Biochemist: The target is a DUF2202 domain-containing protein from Nitrospirota.

Target sequence: MFAIDDVSAAQRKRKGSGNASLTNMEKSTMIYIREEEKLARDVYIKMYEVWGATIFSNISVSEQRHMDAVLNLLIKYGVPDPALSNPVGVFTNADLQQLYTDLVSQGTESLLDAFYVGRAIEIMDIDDLEGAMEETNKADLDNVYGNLLNGSYNHLDAFNTHIANLTQ

Starting minibinder: MKKLLEFLQKLLAFVLARRARQLAELDADDGDEDAARRRRRYYERFLRLSAALRAAFSDDGGDFRFRRRR

Backbone model:
């Protein structure tokens, strides 16, 4: 029975995060994902302004719903929203600010490049969401991130279809 | 073509820098016997992501060589 107590103490350290607070990694990832979803939305808003292809408008609306879902998690856990009061194209994370600039610049080279940029965004988002789900055992985080992951796969499929149509 | 290759290099550098920061955060939890396994999974994910991003700029999605070296 003594060995069970030692294992339980170690497991309580891991399990304690499921009832109350975020781990440091969960918090930093949630903050990052909030702005990463905004990055996708804002790039697609700009690509729609430049190219007029309705895929960008449709997916930007989807990204707004993803942003809202992550915001609800931020509020639930008392984490300040990094996107609060930031307009389109403005980010608190300096690395994401630079990435936004580079993505828009590349996506304005051609419509095909805009589709390639969209595909790259969804690939990065899928990887980050899979990582976020591996790093948490909290059901609410898994549920929100899993829904976003499914959405990003749908977006990826849409970009693949448009690339195939444009290059065939 | 030069602009696309420069952009891909920036994107891969961004991904590498982010992965490095995530690994540094994991190492701050020193003493966890699963840390080595998590570091290996982060590295494997980085390799897959890098390959996928290289492929993302091709017409079939599976080979960046859609633009083929000239």
């Amino acid at each position: 029975m003594f060995a069970i107590d030692d294992v339980s103490a170690a497991q309580r350290k891991r399990k304690g995060s499921g009832n109350a607070s975020l781990t440091n990694m969960e918090k930093s990832t949630m903050i990052y994902i909030r702005e990463e979803e905004k990055l996708a939305r804002d790039v697609y808003i700009k690509m729609y302004e430049v190219w007029g292809a309705t895929i960008f408008s449709n997916i930007s609306v989807s990204e707004q719903r993803h942003m809202d879902a992550v915001l609800n998690l931020l509020i639930k856990y008392g984490v300040p929203d990094p996107a609060l009061s930031n307009p389109v194209g403005v980010f608190t994370n300096a690395d994401l600010q630079q990435l936004y600039t580079d993505l828009v610049s590349q996506g304005t080279e051609s419509l095909l490049d805009a589709f390639y940029v969209g595909r790259a965004i969804e690939i990065m988002d899928i990887d980050d969401l899979e990582g976020a789900m591996e790093e948490t055992n909290k059901a609410d985080l898994d549920n929100v991130y899993g829904n976003l992951l499914n959405g990003s796969y749908n977006h990826l499929d849409a970009f693949n279809t448009h690339i195939a149509n444009l290059t065939q | 073509m030069k602009k696309l290759l420069e952009f891909l290099q920036k994107l891969l550098a961004f991904v590498l820098a982010r992965r490095a920061r995530q690994l540094a955060e994991l190492d701050a939890d020193d003493g966890d016997e699963d840390a080595a396994r998590r570091r290996r999974r982060y590295y494997e994910r980085f390799l897959r992501l890098s390959a996928a991003l290289r492929a993302a700029f091709s017409d079939d999605g599976g080979d960046f060589r859609f633009r083929r070296r000239r």

Structural biologist: All structures and outcomes here are computed by a prediction model, with nothing measured in an experiment.

Biochemist: What does F14A/E25F/F66Y do to the binder?

Structural biologist: It is predicted to destabilize the complex. In helix 1, F14 lies against the target's D95 and L99, which alanine no longer reaches. F25 trades a hydrogen bond to target S28 for packing against target N24, while loop residue Y66 finds target Y153. These additions may not repay the loss of F14's ring.

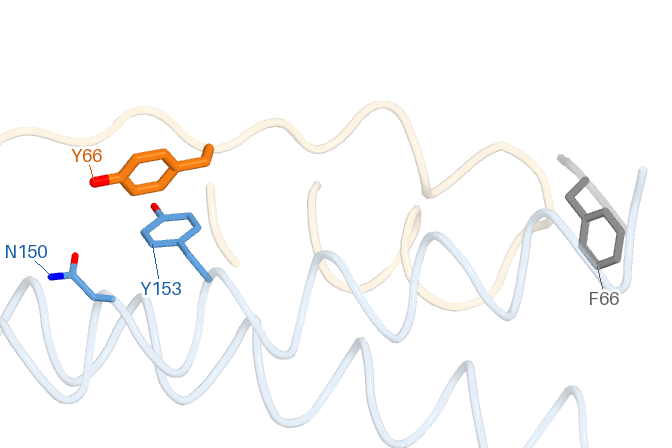
F66Y near target N150 and Y153, with the old side chain gray, the new one orange and target residues blue. Dashes in these pictures mark polar contacts in a single prediction; only those that persist from model to model count as bonds in the text.

Biochemist: And Y42H/L49Y/A52L, in helix 2?

Structural biologist: That scores far below the starting design, and the model cannot place it reliably. Originally, Y42 hydrogen-bonds to target E135, L49 nestles against target I123, M124 and D127, and A52 also meets I123. Enlarging both 49 and 52 could crowd that largely hydrophobic patch.

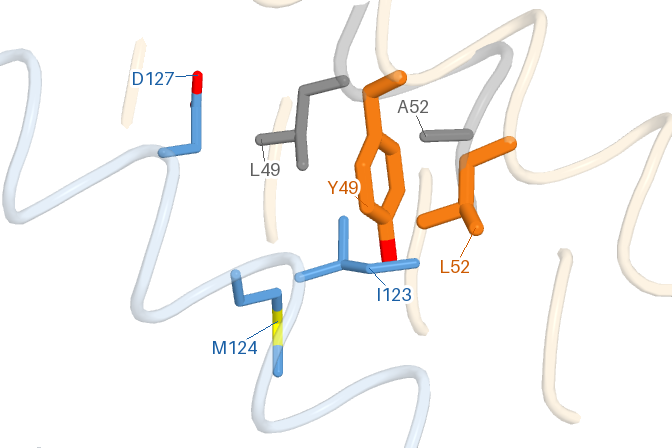
L49Y and A52L beside target I123, M124 and D127.

Biochemist: How about F7K/F14W/R67M?

Structural biologist: Binding is much less likely, by the model, which again finds no convincing arrangement. F7 normally rests on the target's D102, L103 and Q106. Putting a charge there while enlarging F14 may disrupt how helix 1 sits. Loop residue R67 has no lasting contact to lose.

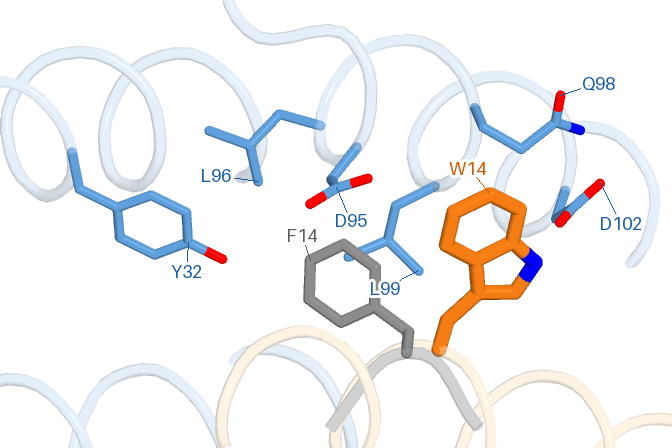
F14W among target Y32, D95, L96 and L99.

Biochemist: What happens with L4R/E25I/D60N?

Structural biologist: Predicted affinity is higher, and this candidate becomes the running best. Near the start of helix 1, L4 touches target Q106, whereas R4 forms a salt bridge with target D113 and lies along Y116. I25 gives up the hydrogen bond to target S28 but packs against its N24 and M25, and binder Q22 and D29 join that patch. N60, in the loop, stays clear. Charge pairing and nonpolar packing could each contribute.

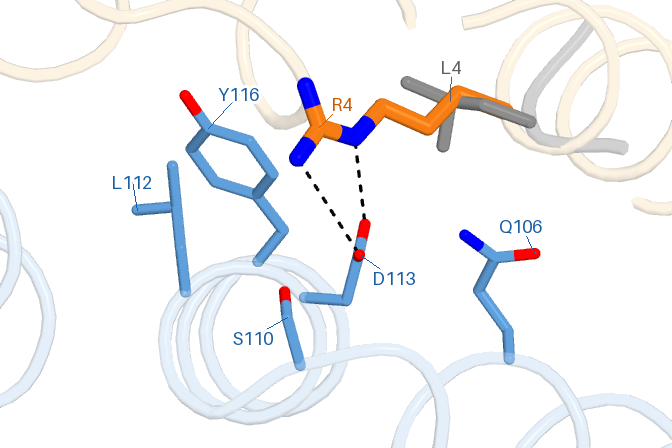
L4R near target Q106, D113 and Y116.

Biochemist: Building on that, F14I/A56Q/F57W?

Structural biologist: It ranks worse than the running best. I14 slips off target L96. At the end of helix 2, Q56 adds hydrogen bonds to the target's Y116, R119 and A120, but W57 loses A120, and binder L11 leaves target M124. Extra polar contacts apparently cannot compensate for disturbed hydrophobic packing.

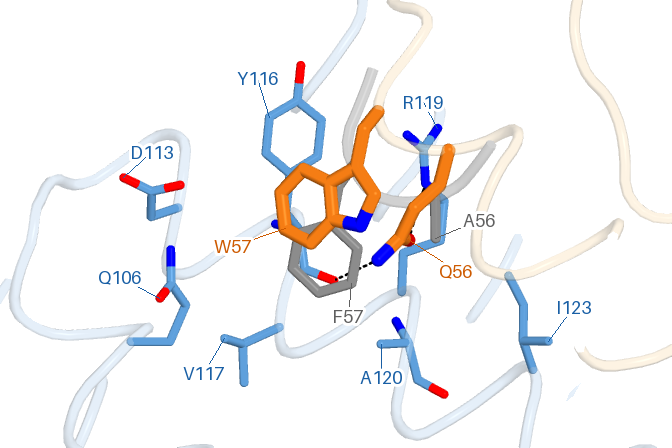
A56Q and F57W by target Y116, R119 and A120.

Biochemist: Where does R4L/D29E/F66P land?

Structural biologist: About level with the running best. L4 gives up target D113 and Y116 and merely grazes Q106. E29 hydrogen-bonds to the backbone of target N24 and M25, and P66 settles against target E130 and Y153. Either the arginine is dispensable or the new contacts offset its loss.

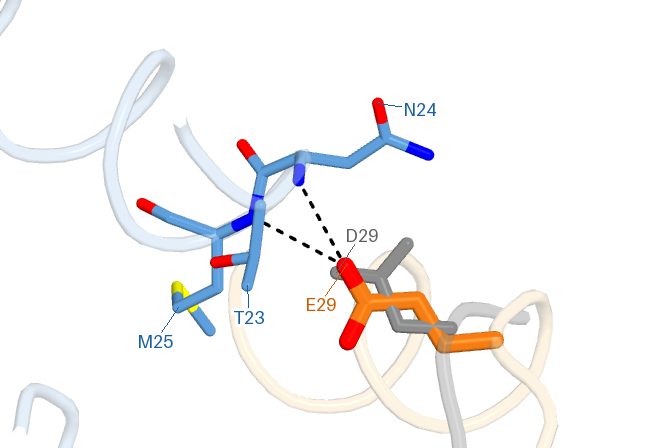
D29E alongside target T23, N24 and M25.

Biochemist: And F7T/R45K/R65H?

Structural biologist: The predicted affinity hardly moves. T7 loses the target's D102 and L103 but hydrogen-bonds to its Q106, so an aromatic ring seems optional here. In helix 2, K45 keeps the salt bridge to target D127 without arginine's hydrogen bond to its backbone, suggesting that the charge matters more. H65 makes no persistent contact.

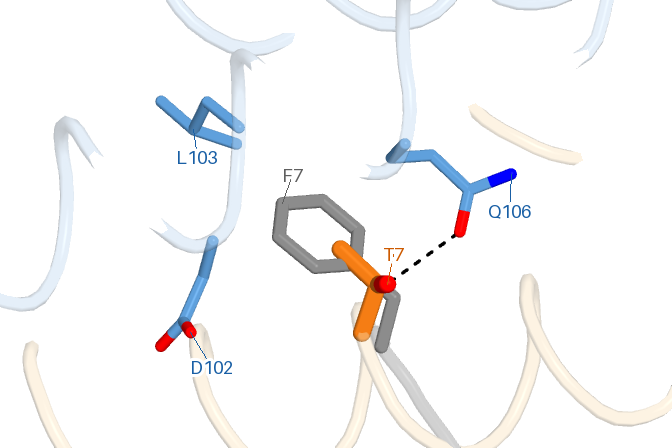
F7T next to target D102, L103 and Q106.

Biochemist: What about D29E/Y42L/F66L?

Structural biologist: It ranks much the same. This time E29 only skims the target around N24, L42 cannot hydrogen-bond to target E135, and L66 just brushes target Y153. Binder R41 gains a salt bridge with target E134, which may cushion the losses.

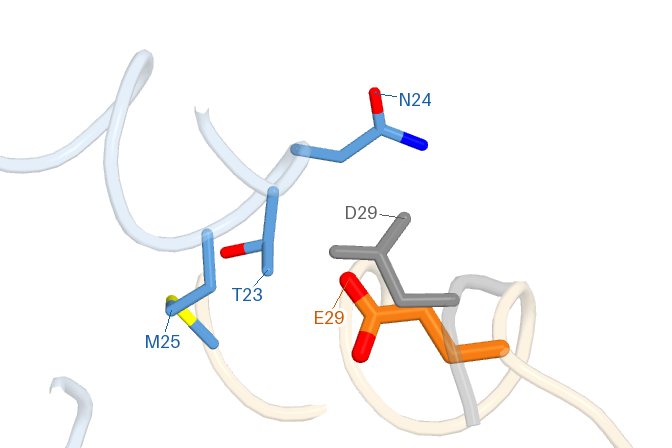
D29E near target T23, N24 and M25.

Biochemist: How does Q22L/S58A/G62A fare?

Structural biologist: It scores on a par with the running best. L22, in helix 1, packs against target M25 as glutamine does. In the loop, A58 loses a backbone hydrogen bond to target R119, which A62 scarcely reaches. That bond appears expendable.

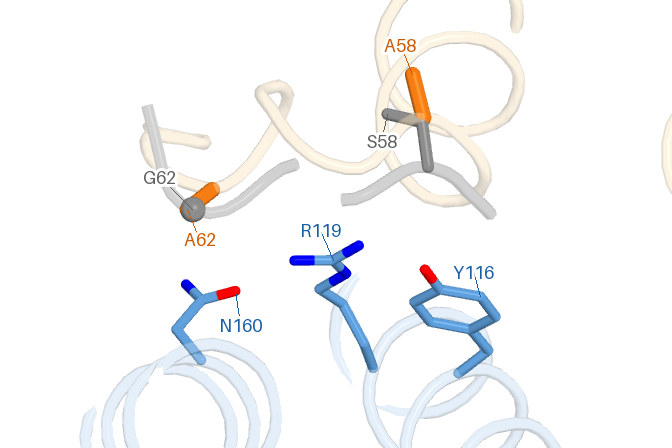
G62A and S58A near target Y116, R119 and N160.

Biochemist: And Q22L/L26I/G61S?

Structural biologist: These swaps are predicted to stabilize the complex, and they carry forward as the running best. L22 and I26 keep the packing against target M25, a natural partner for nonpolar side chains, while S61, like glycine, only grazes target R119. Elsewhere, binder V15 meets target M124. Binder R38 and R41 pair with target E135 and E134, as R18 and R19 release target D128 and D127. The swapped positions' own contacts don't explain the gain, though a subtle repositioning might.

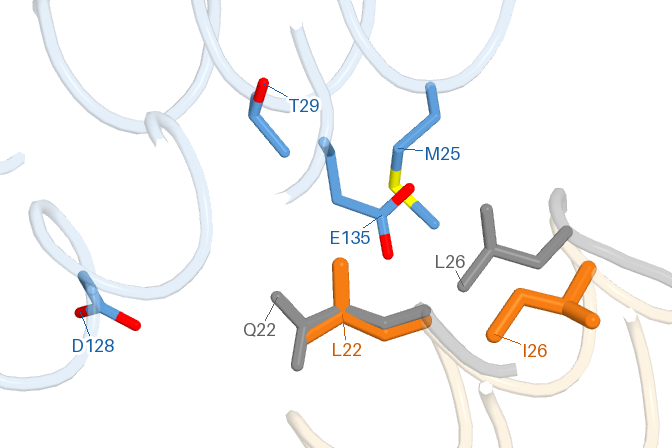
Q22L and L26I around target M25 and T29.

Biochemist: From there, K2E/A17R/A20E in helix 1?

Structural biologist: Binding is about as likely as before, by the model. None of the original residues holds the target steadily, and only R17 starts to, through a salt bridge with target D95. Binder R21 already pairs with that aspartate, so another positive charge may add little.

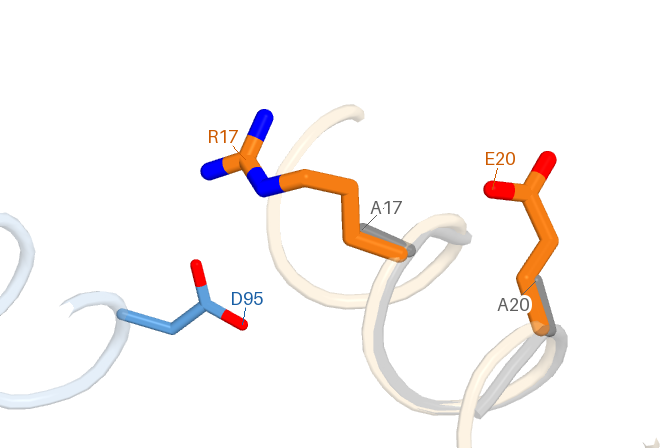
A17R and A20E with target D95.

Biochemist: What comes of K10Y/L49S/F66K?

Structural biologist: Predicted affinity is far lower. In helix 1, Y10 replaces the salt bridge to target D102 with a hydrogen bond and packing. S49 retains target D127 but loses I123 and M124, and K66 abandons target I126 and Y153. A small polar residue at 49 plausibly leaves the hydrophobic patch unfilled, although the other swaps may share the cost.

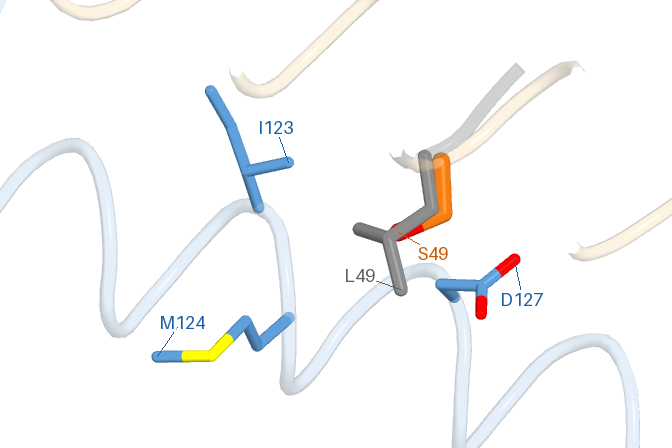
L49S facing target I123, M124 and D127.

Biochemist: And M1D/A17R/R65V?

Structural biologist: There is no real change in rank. R17 again pairs with target D95, and again no benefit shows. Positions 1 and 65, outside the helices, have no stable partner before or after, which probably explains their tolerance.

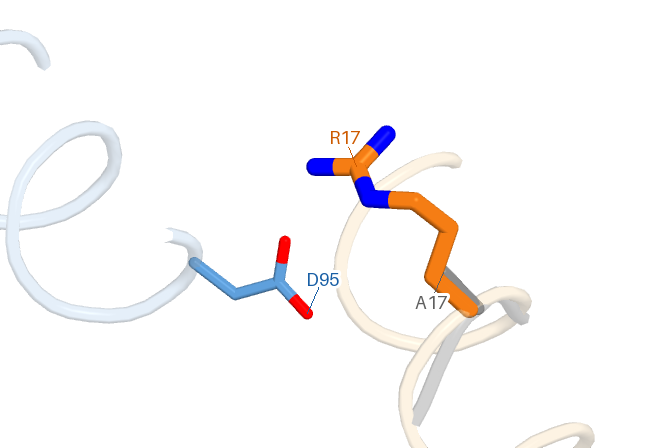
A17R beside target D95.

Biochemist: How about F7L/S58A/R65V?

Structural biologist: It scores about even with the running best. L7 covers the same target residues as phenylalanine, D102, L103 and Q106, so a smaller hydrophobic side chain seems sufficient. A58 again drops the backbone bond to target R119, and V65 stays disengaged.

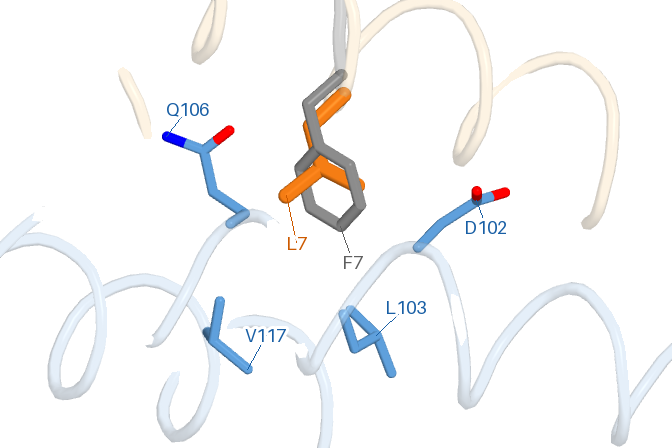
F7L against target D102, L103 and Q106.

Biochemist: What does Y42L/S58A/R65K give?

Structural biologist: A similar predicted affinity. L42 loses both packing and hydrogen bonding to target E135, A58 lets go of target R119, and K65 finds no partner. Meanwhile, binder R45 adds a salt bridge to target D128 and binder D59 bonds to R119. These polar contacts look interchangeable.

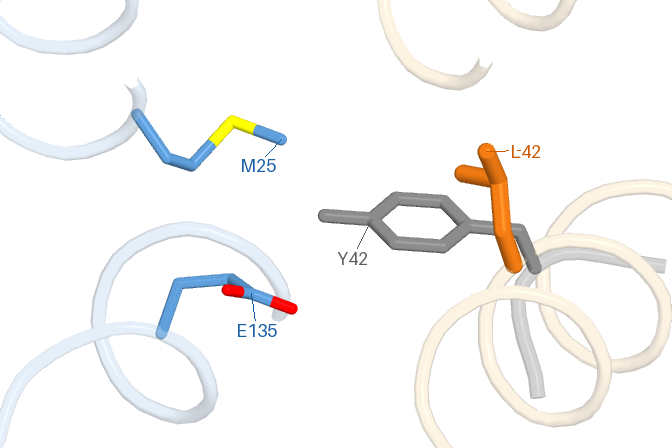
Y42L near target M25 and E135.

Biochemist: And I25L/L49K/R65D?

Structural biologist: That is predicted to destabilize the complex severely. K49 leaves the target's I123, M124 and D127 for a salt bridge with its E130, and neighbouring binder A52 loses I123 too. L25 keeps target M25 but not N24, and D65 makes no lasting contact. I suspect the lysine, since an ion pair is a poor substitute for covering a hydrophobic surface.

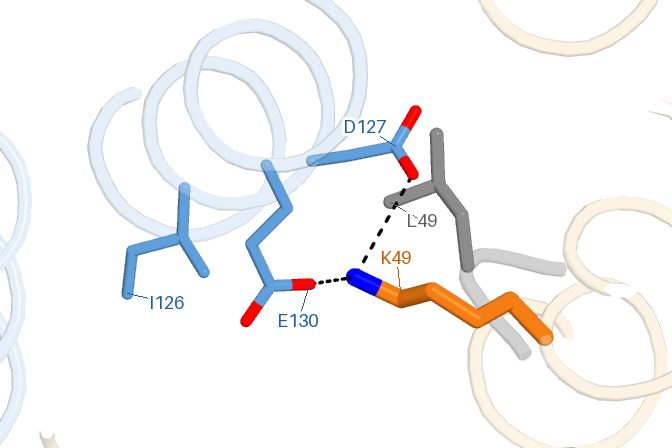
L49K near target I126, D127 and E130.

Biochemist: What about F7L/K10E/V15M?

Structural biologist: It ranks far worse, with no dependable placement on the target. F7L is tolerated in an earlier candidate, so suspicion falls on its companions. E10 would put a negative charge where lysine pairs with target D102, and M15 could crowd valine's spot against target M124.

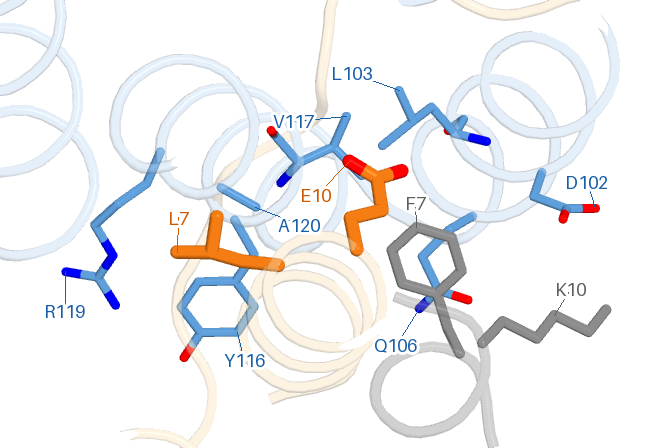
F7L and K10E by target D102, L103 and Q106.

Biochemist: And L49M/A56W/S61D?

Structural biologist: It scores below the running best. M49 retains all of leucine's partners, W56 keeps the backbone bond to target R119 and packs against it, and D61 drifts clear of that arginine. However, binder L53 loses target M124, and binder F57 loses target Y116. The bulky tryptophan may be displacing helix 2, though no candidate tests it alone.

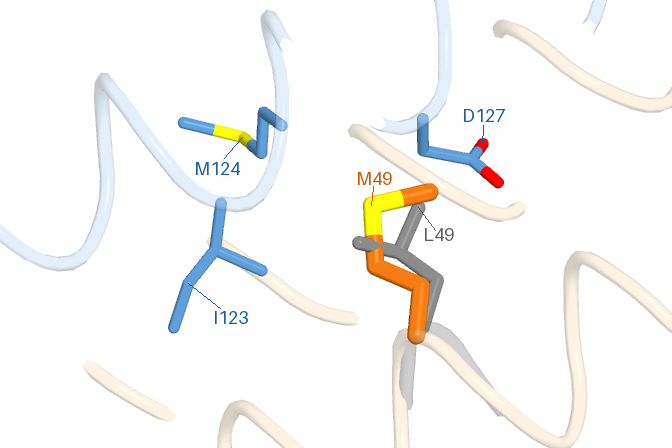
L49M against target I123, M124 and D127.

Biochemist: Which design is best overall?

Structural biologist: The one combining L4R/E25I/D60N with Q22L/L26I/G61S. It ranks better than the start, and the model is confident about its interface.

Its sequence: MKKRLEFLQKLLAFVLARRARLLAIIDADDGDEDAARRRRRYYERFLRLSAALRAAFSDNSGDFRFRRRR

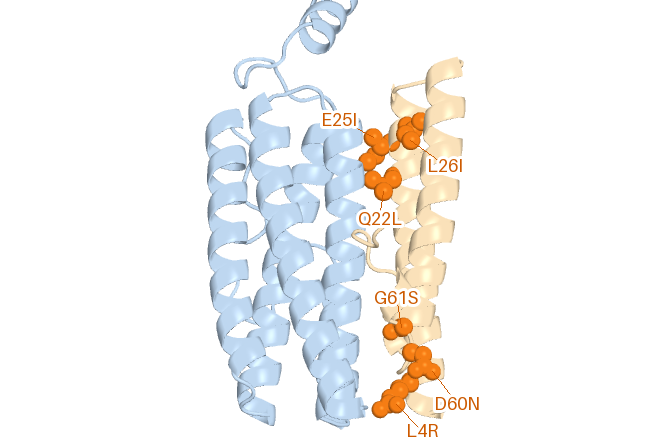
The whole final complex, with the target pale blue, the binder pale orange and side chains that differ from the start as orange spheres.

Biochemist: So what does this target want from a binder?

Structural biologist: The predictions favor hydrophobic packing from both helices, though every inference comes from grouped swaps. Binder L49 and L53, helped by L11, V15 and A52, cover the target's I123 and M124 patch. F14 lies over target L96 and L99, and F57 over target Y116 and A120. Nonpolar residues at binder positions 22, 25 and 26 suit target M25, while position 7 accepts phenylalanine, leucine or threonine.

Around this, the predictions favor positive side chains facing the target's acids: binder K3 with E109, R4 with D113, K10 with D102, R21 with D95, R38 with E135, R41 with E134, and arginine or lysine at 45 with D127. Some polar contacts, including those of binder R4, Y42 and S58, appear replaceable, and loop position 65 takes varied residues.

They disfavor replacing binder L49, especially with a polar, charged or aromatic residue, and likewise changing F14, enlarging A56 or removing K10's positive charge. Avoid trading hydrophobic fit for an extra salt bridge or hydrogen bond.